The target was a ToxN/AbiQ family toxin of a type III toxin-antitoxin system from Bacilli.

Target sequence: MNFLNDSIAFYEIDNDYIEYLYQVDSNVYYHPSYRATIKPYVGILVDIGNIKYFIPLTSAKEKHKEQRMQSRDYLMIYDLVDKNSNEKNAIYRDHPNLLDKKYHILAVLDIRKMIPVVEGAYKKIEFKTLELNYQFLFYKEHEFCKSKQDKIILDASKIYSKTIAKGSALSKFHCDYVALEKALQNYK

Starting minibinder sequence: MEELYEMFSPAQKRYLRKLFRKYYGKDEAKLRRELKFFLDTVQWVHGVSVDIDEAVDWFTRRFGQ

Folding the sequences together gives this model.
């Protein structure tokens, strides 16, 4: 399993496509109650075998102050900042050992919610068109994901293998990759 | 890939460091990290064809009042 191209890039998913998959599996990361809100679904692409998978990237939220830092189901993306840092709306979390530092949670890569994609269902984000602060934020997230590339690939592969093995006791929070892969064949 | 910083002349490098020193004072380690982070981001988004005036414009917008 490898990332697309030689480096990690961020992609948007077509809203009609993700809505289609949501109708197949309600565990797909999609909020039908917010259809009037035009908010892009952003993430990265990985290859599992011959199939591209989209792993959604979500913004930091209050729940991430207490959520487990290490997990196979997600990658918590953070910066290590000075204890007295106080950016507006930032999600901070105490560092257990470094008294002069704290975590600034930037985003979460929700590996368990990965979905298969086909050509035409996604497009690469052009960072030149984003507000300047998002360019710097995405660069931090890009470098973090790059530094954890082996972990992302391993965790995605293990989650996929567990899900496709019949009799798995996976939680209802993981997508049904077999069902979604079958649905791919009917979308175009 | 060539780093954007290495494409600037010595005079241009001094100018950028002067701008960053305004915000990071005498903390040379922090200044180096922040200057590198800034230029790495600009290179990642816009490539190595960015000139000094464009870099200064983006610095000003990032740290603007």
């Amino acid at each position: 399993m490898n990332f697309l191209n030689d480096s990690i890039a961020f992609y948007e998913i077509d809203n009609d496509y993700i809505e289609y998959l949501y109708q197949v599996d309600s565990n797909v990361y999609y909020h039908p109650s917010y259809r009037a809100t035009i908010k892009p679904y952003v993430g990265i692409l990985v290859d599992i075998g011959n199939i591209k998978y989209f792993i959604p990237l979500t913004s930091a939220k209050e729940k991430h102050k207490e959520q487990r830092m290490q997990s196979r189901d997600y990658l918590m993306i953070y910066d290590l900042v000075d204890k007295n840092s106080n950016e507006k709306n930032a999600i901070y979390r105490d560092h257990p050992n470094l008294l002069d530092k704290k975590y600034h949670i930037l985003a979460v890569l929700d590996i368990r919610k990965m979905i298969p994609v086909v050509e035409g269902a996604y497009k690469k984000i052009e960072f030149k068109t984003l507000e300047l602060n998002y360019q710097f934020l995405f660069y931090k997230e890009h470098e973090f994901c790059k530094s954890k590339q082996d972990k992302i690939i391993l965790d995605a592969s293990k989650i996929y293998s567990k899900t496709i093995a019949k009799g798995s006791a996976l939680s209802k929070f993981h997508c049904d990759y077999v069902a979604l892969e079958k649905a791919l064949q009917n979308y175009k | 890939m060539e780093e954007l910083y290495e494409m600037f002349s010595p005079a241009q490098k001094r100018y950028l460091r002067k701008l960053f020193r305004k915000y990071y004072g005498k903390d040379e380690a922090k200044l180096r990290r922040e200057l590198k982070f800034f230029l790495d981001t600009v290179q990642w988004v816009h490539g190595v064809s960015v000139d000094i005036d464009e870099a200064v414009d983006w610095f000003t917008r990032r740290f603007g009042q």

All structures and changes in binding described here were computed, not measured.

The first trial was R61A, in binder helix 4, where the arginine only grazed target L132. The predicted effect was neutral, and the starting design remained the parent, the running best on which replacements were made. Alanine grazed the same leucine, suggesting that the long side chain had contributed little.

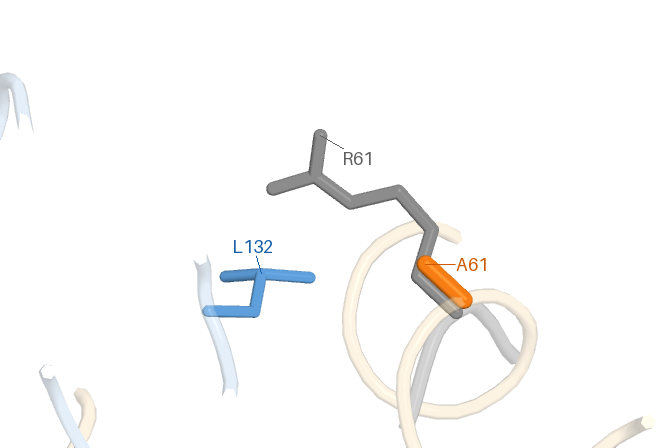
R61A beside target L132, with the old side chain gray, the new one orange and the target blue. Only one of the repeated predictions is pictured each time, with dashes for its possible hydrogen bonds; the discussion ignores those that don't recur across predictions.

Next came W44N, in binder helix 3, where the tryptophan lay against target F127, F138, Y139 and H142. The variant ranked lower and was dropped. It could not be placed reliably on the target, probably because a small polar amide offered those aromatic rings far less surface than an indole.

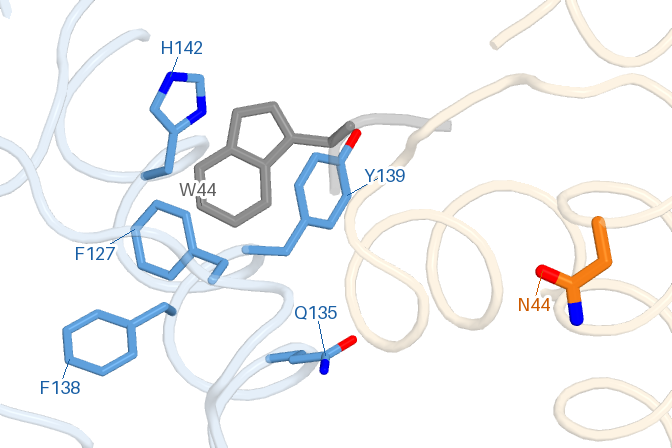
W44N laid onto the parent's pose, with target F127, Q135, F138, Y139 and H142.

F37Y+V45Y changed two helix 3 residues: F37 rested on target F136, Y139 and K140, and V45 on target F127, K128 and Q135. The pair was predicted to weaken binding and was not kept. No dependable pose emerged. Either the added hydroxyl at 37 or the added bulk at 45 could have been responsible.

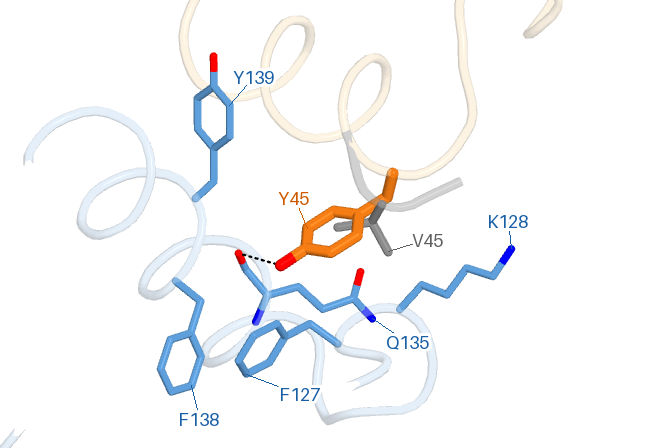
V45Y with target F127, K128, Q135, F138 and Y139.

V45E replaced only the valine that met target F127, K128 and Q135. It underperformed the parent in silico, and its placement was uncertain. Although the target lysine might seem a natural partner for glutamate, the cost of partly burying a charge may have outweighed any attraction.

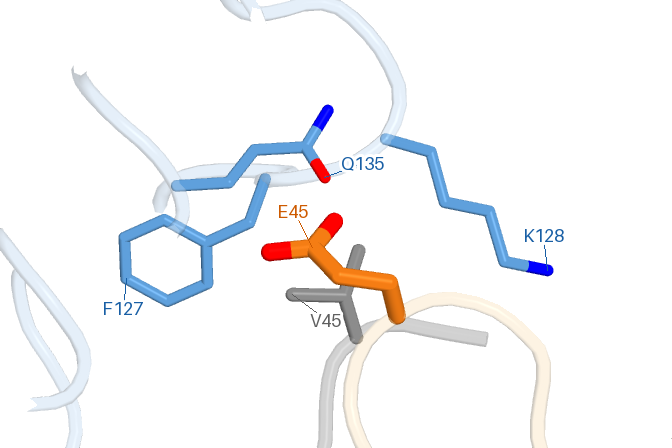
V45E laid onto the parent's pose, with target F127, K128 and Q135.

W44S returned to the tryptophan set among target F127, F138, Y139 and H142. The predicted effect was negative, so the parent stood. As with asparagine, there was no well-defined complex, and serine was presumably too short to cover the aromatic cluster.

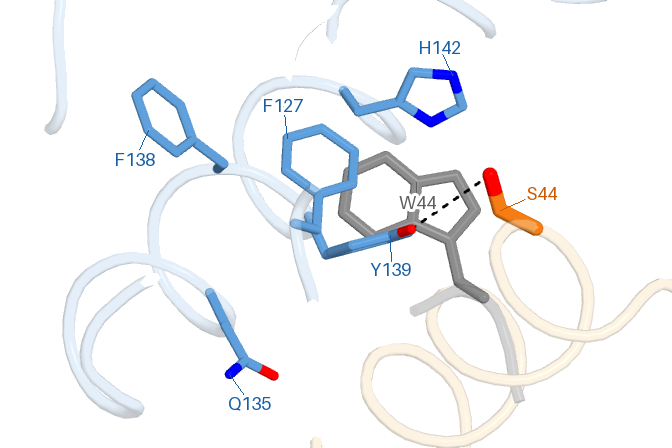
W44S with target F127, Q135, F138, Y139 and H142.

One helical turn earlier, T41Q replaced a threonine lying against target F136 and Y139. This was predicted to diminish binding and was discarded. The variant had no reliable pose, perhaps because the longer, flexible glutamine did not fit where the helix ran close to both rings.

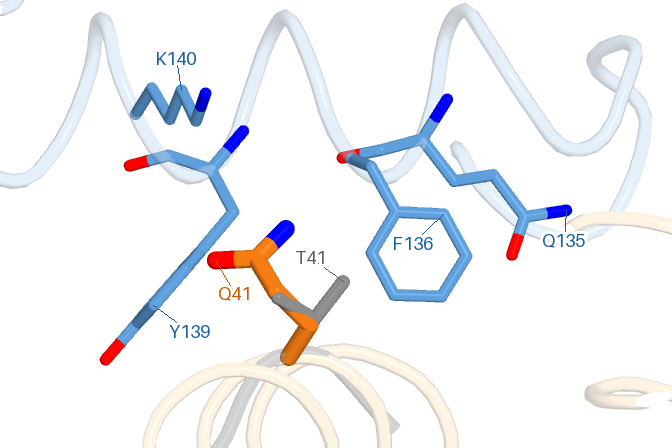
T41Q laid onto the parent's pose, with target Q135, F136, Y139 and K140.

V45T exchanged a methyl group for a hydroxyl on the side chain touching target F127, K128 and Q135. It ranked lower than the parent, with no trustworthy placement. Threonine has nearly the shape of valine, so the result suggested that nonpolar character itself mattered here.

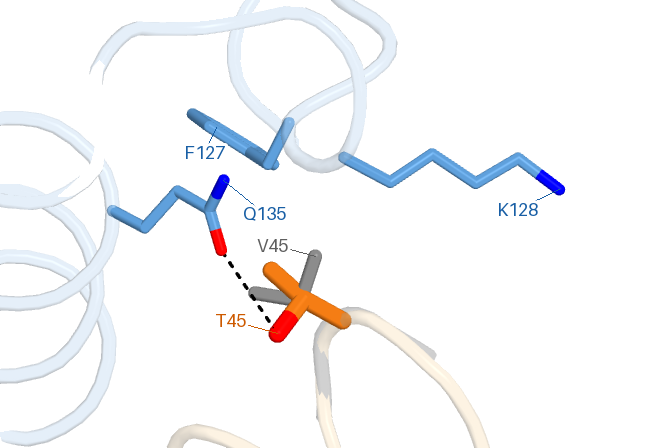
V45T with target F127, K128 and Q135.

V45F put an aromatic ring in place of that valine, again facing target F127, K128 and Q135. The replacement was predicted to weaken binding, and valine stayed. The pose was again uncertain. Being hydrophobic was apparently insufficient, and the site seemed to select for size or shape as well.

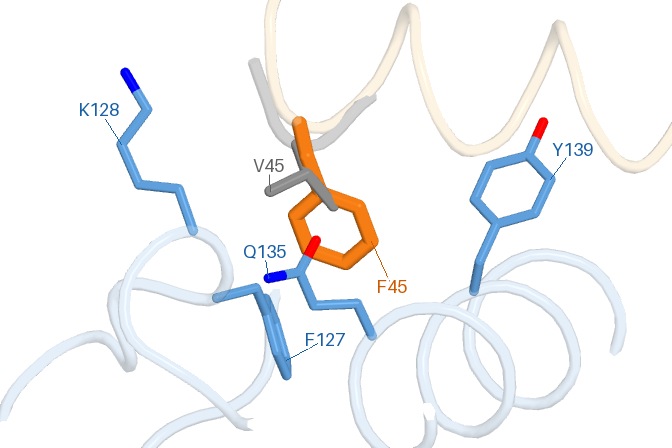
V45F with target F127, K128, Q135 and Y139.

W44H substituted a smaller ring for the indole contacting target F127, F138, Y139 and H142. It outperformed the starting design in silico and became the parent. Histidine kept all of those partners except F138, and the binder shifted. In helix 2, binder Q12 gained a hydrogen bond to target Q135, and binder Y15 settled against target L132 and F136, while binder R62 left F136. Histidine plausibly preserved enough ring packing while allowing another helix to engage, so the gain may have belonged more to the new pose than to the side chain.

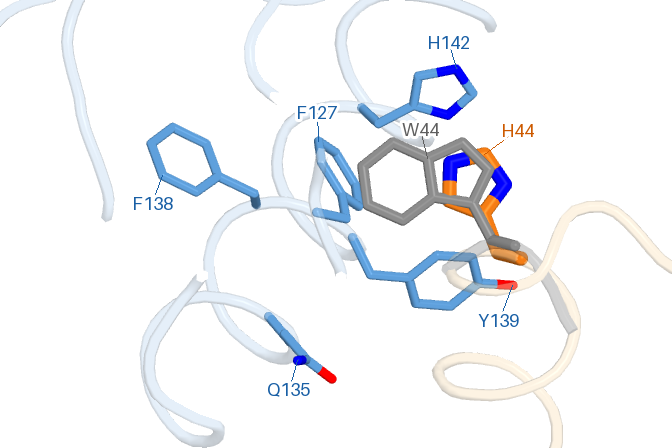
W44H with target F127, Q135, F138, Y139 and H142.

D40K reversed the charge of a helix 3 residue that leaned on target Y139. It was predicted to boost binding greatly and was carried forward alongside H44. Lysine touched the same tyrosine, so the contacts did not explain the size of the effect. Its long aliphatic stem and positive charge may have suited the ring, or removing the carboxylate may have been what helped.

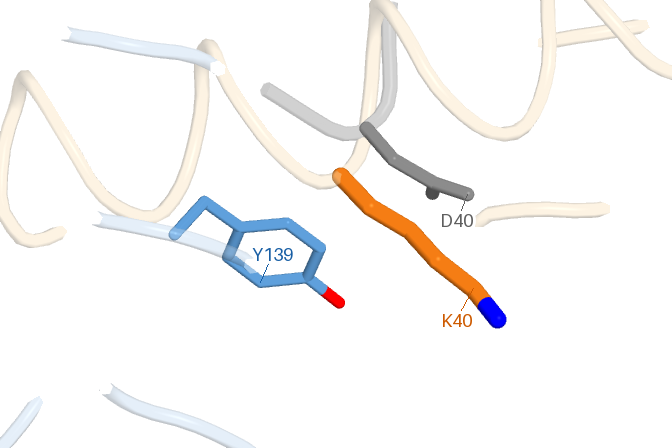
D40K beside target Y139.

On this parent, V45D replaced the valine still nestled against target F127, K128 and Q135. The variant ranked far lower and was dropped. It yielded no credible complex, consistent with the glutamate and threonine results: this spot appeared to tolerate polar groups poorly.

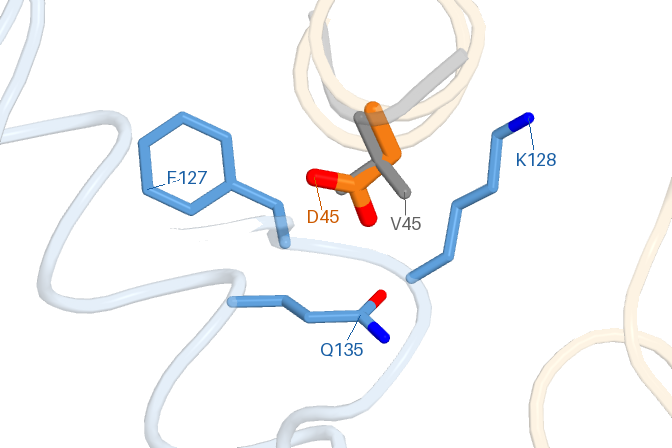
V45D laid onto the parent's pose, with target F127, K128 and Q135.

H44Q+G47I altered the histidine touching target F127, Y139 and H142, and a loop glycine whose backbone hydrogen-bonded to that of target L4. The predicted effect was negative, and neither replacement was retained. Glutamine stayed against F127 and Y139 and formed a hydrogen bond to target D6, but lost H142. Isoleucine kept the backbone bond and added packing against L4. Losing the ring at 44 seemed the likelier cost, though the trial did not separate the two changes.

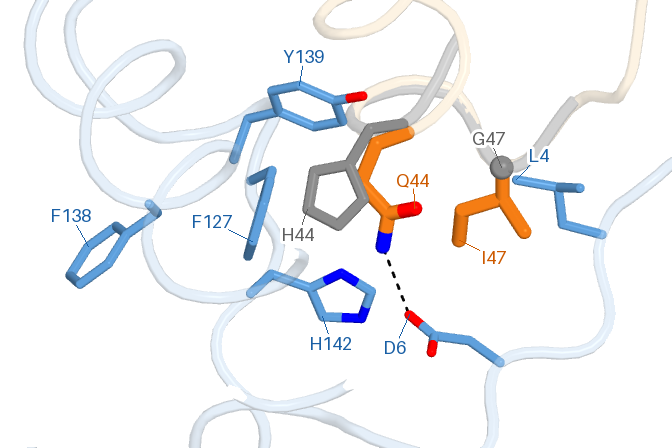
H44Q+G47I with target L4, D6, F127, F138, Y139 and H142.

In T41H+V48A, the threonine had been contacting target Q135, F136 and Y139, and the loop valine target M1 and F3. Together they were predicted to diminish binding sharply, leaving the parent in place. No reliable pose remained. Crowding at 41 would agree with T41Q, but trimming the loop's hydrophobic contact could also have contributed.

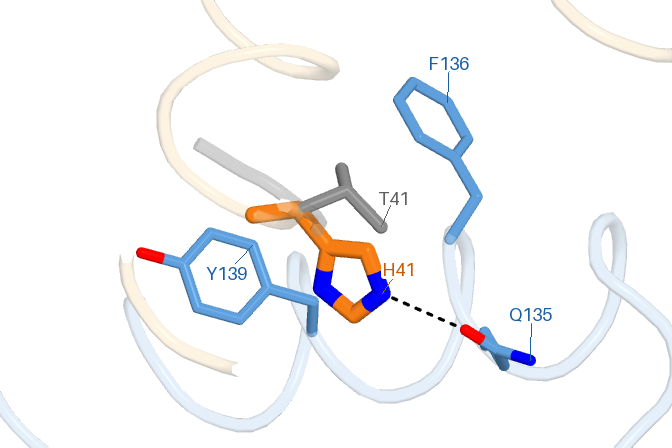
T41H with target Q135, F136 and Y139.

F8M+H44W changed a loop phenylalanine with no persistent target contact and restored tryptophan where histidine met target F127, Y139 and H142. The pair ranked higher and became the parent. Tryptophan kept those partners, reached target F10 and F138, and hydrogen-bonded to H142, while binder M8 made no lasting contact. The broader packing was a plausible cause, although an indirect effect of methionine could not be excluded. Since histidine had earlier beaten tryptophan, the preferred ring may have depended on the pose and surrounding sequence, which now included binder K40.

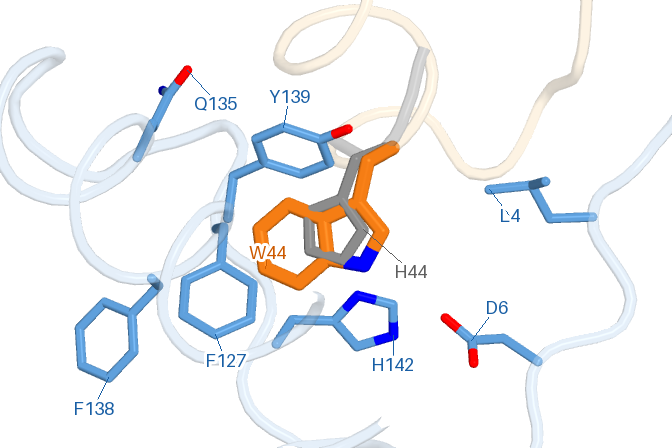
H44W with target L4, D6, F127, Q135, F138, Y139 and H142.

V45W enlarged the neighbouring valine, whose partners remained target F127, K128 and Q135. It underperformed in silico and was set aside. The indole touched F127 and Q135 but traded K128 for target L130. A large ring could therefore be accommodated in this background, yet probably fitted less well than valine.

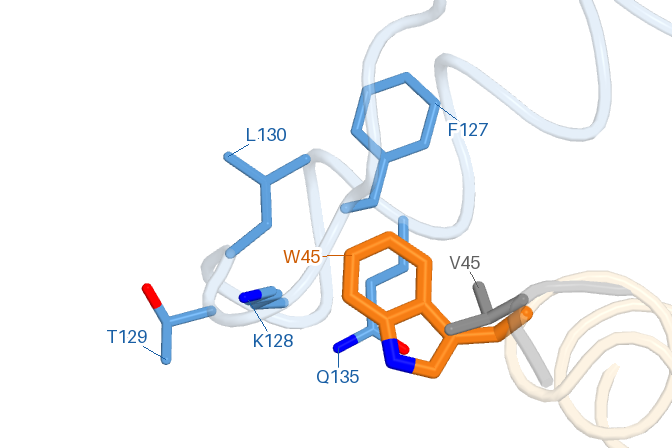
V45W with target F127, K128, T129, L130 and Q135.

K40R+G47S replaced the lysine on target Y139 and the glycine bonded to the backbone of target L4. Predicted binding was essentially unchanged, and the parent was kept. Arginine still lay against the tyrosine, serine only brushed L4, and binder W44 lost its hydrogen bond to target H142. Unless opposing effects cancelled, either basic residue served at 40 and neither lost hydrogen bond was decisive.

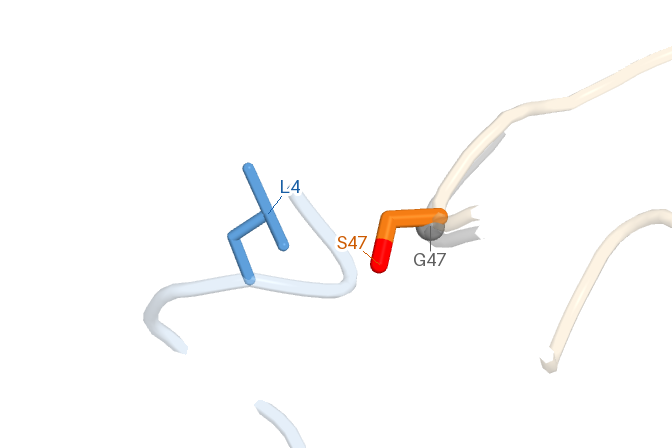
G47S beside target L4.

E3L, in binder helix 1, replaced a glutamate resting against target M1. The variant ranked about level with the parent and was not adopted. Leucine met the same methionine, and a contact at the very end of the target chain may have been too exposed to reward extra hydrophobicity.

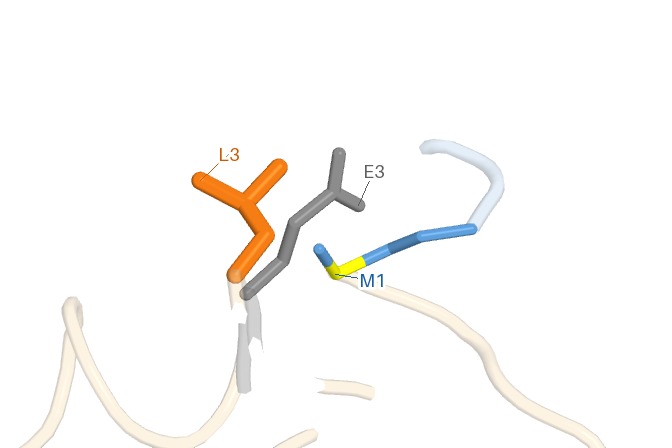
E3L beside target M1.

G47V changed only the loop glycine that shared a backbone hydrogen bond with target L4. The predicted effect was negligible, so glycine stayed. Valine held no consistent contact with the target, which again suggested that this bond was dispensable.

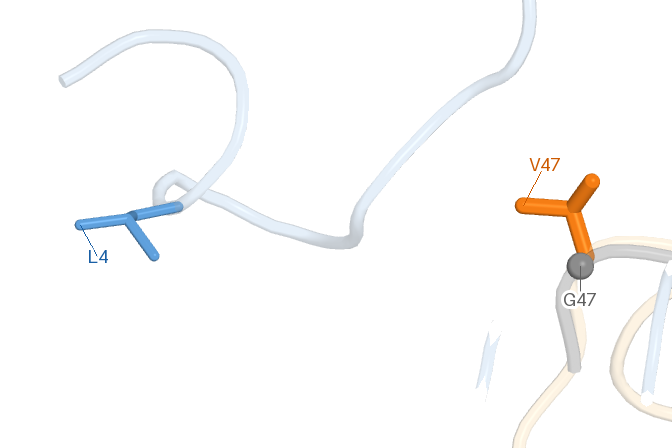
G47V beside target L4.

The best design overall came from the F8M+H44W trial and ranked far higher than the start. Because position 44 had returned to tryptophan, its net difference was only F8M+D40K.

Final sequence: MEELYEMMSPAQKRYLRKLFRKYYGKDEAKLRRELKFFLKTVQWVHGVSVDIDEAVDWFTRRFGQ

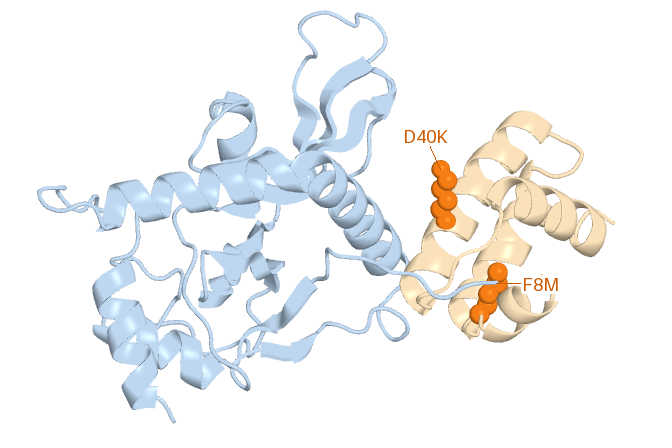
The whole final complex, with the target pale blue, the binder pale orange and the side chains that differ from the start as orange spheres.

Taken together, the predictions favored a binder that laid helix 3 across the target's aromatic surface of F127, F136, F138, Y139 and H142. Binder position 44 called for an aromatic ring, histidine or tryptophan depending on context, with tryptophan in the best design. Position 45 favored compact, nonpolar valine over every polar, acidic or aromatic alternative tried. Position 41 did best as the small threonine, although only glutamine was tested there alone. At 40, lysine in place of aspartate gave the largest predicted gain, and arginine appeared acceptable.

Around that core in the final model, binder F37 and F38 covered target F136, binder H46 met target K128, and binder Q12 and Y15 brought in helix 2. Helix 1 and binder loop residues 47 to 50 lay along the target's N-terminus. Most of these supporting positions were never tested singly, and the single replacements at binder positions 3, 47 and 61 made little difference. The predictions argued against nonaromatic polar residues at 44, polarity or bulk at 45, larger side chains at 41 and aspartate at 40.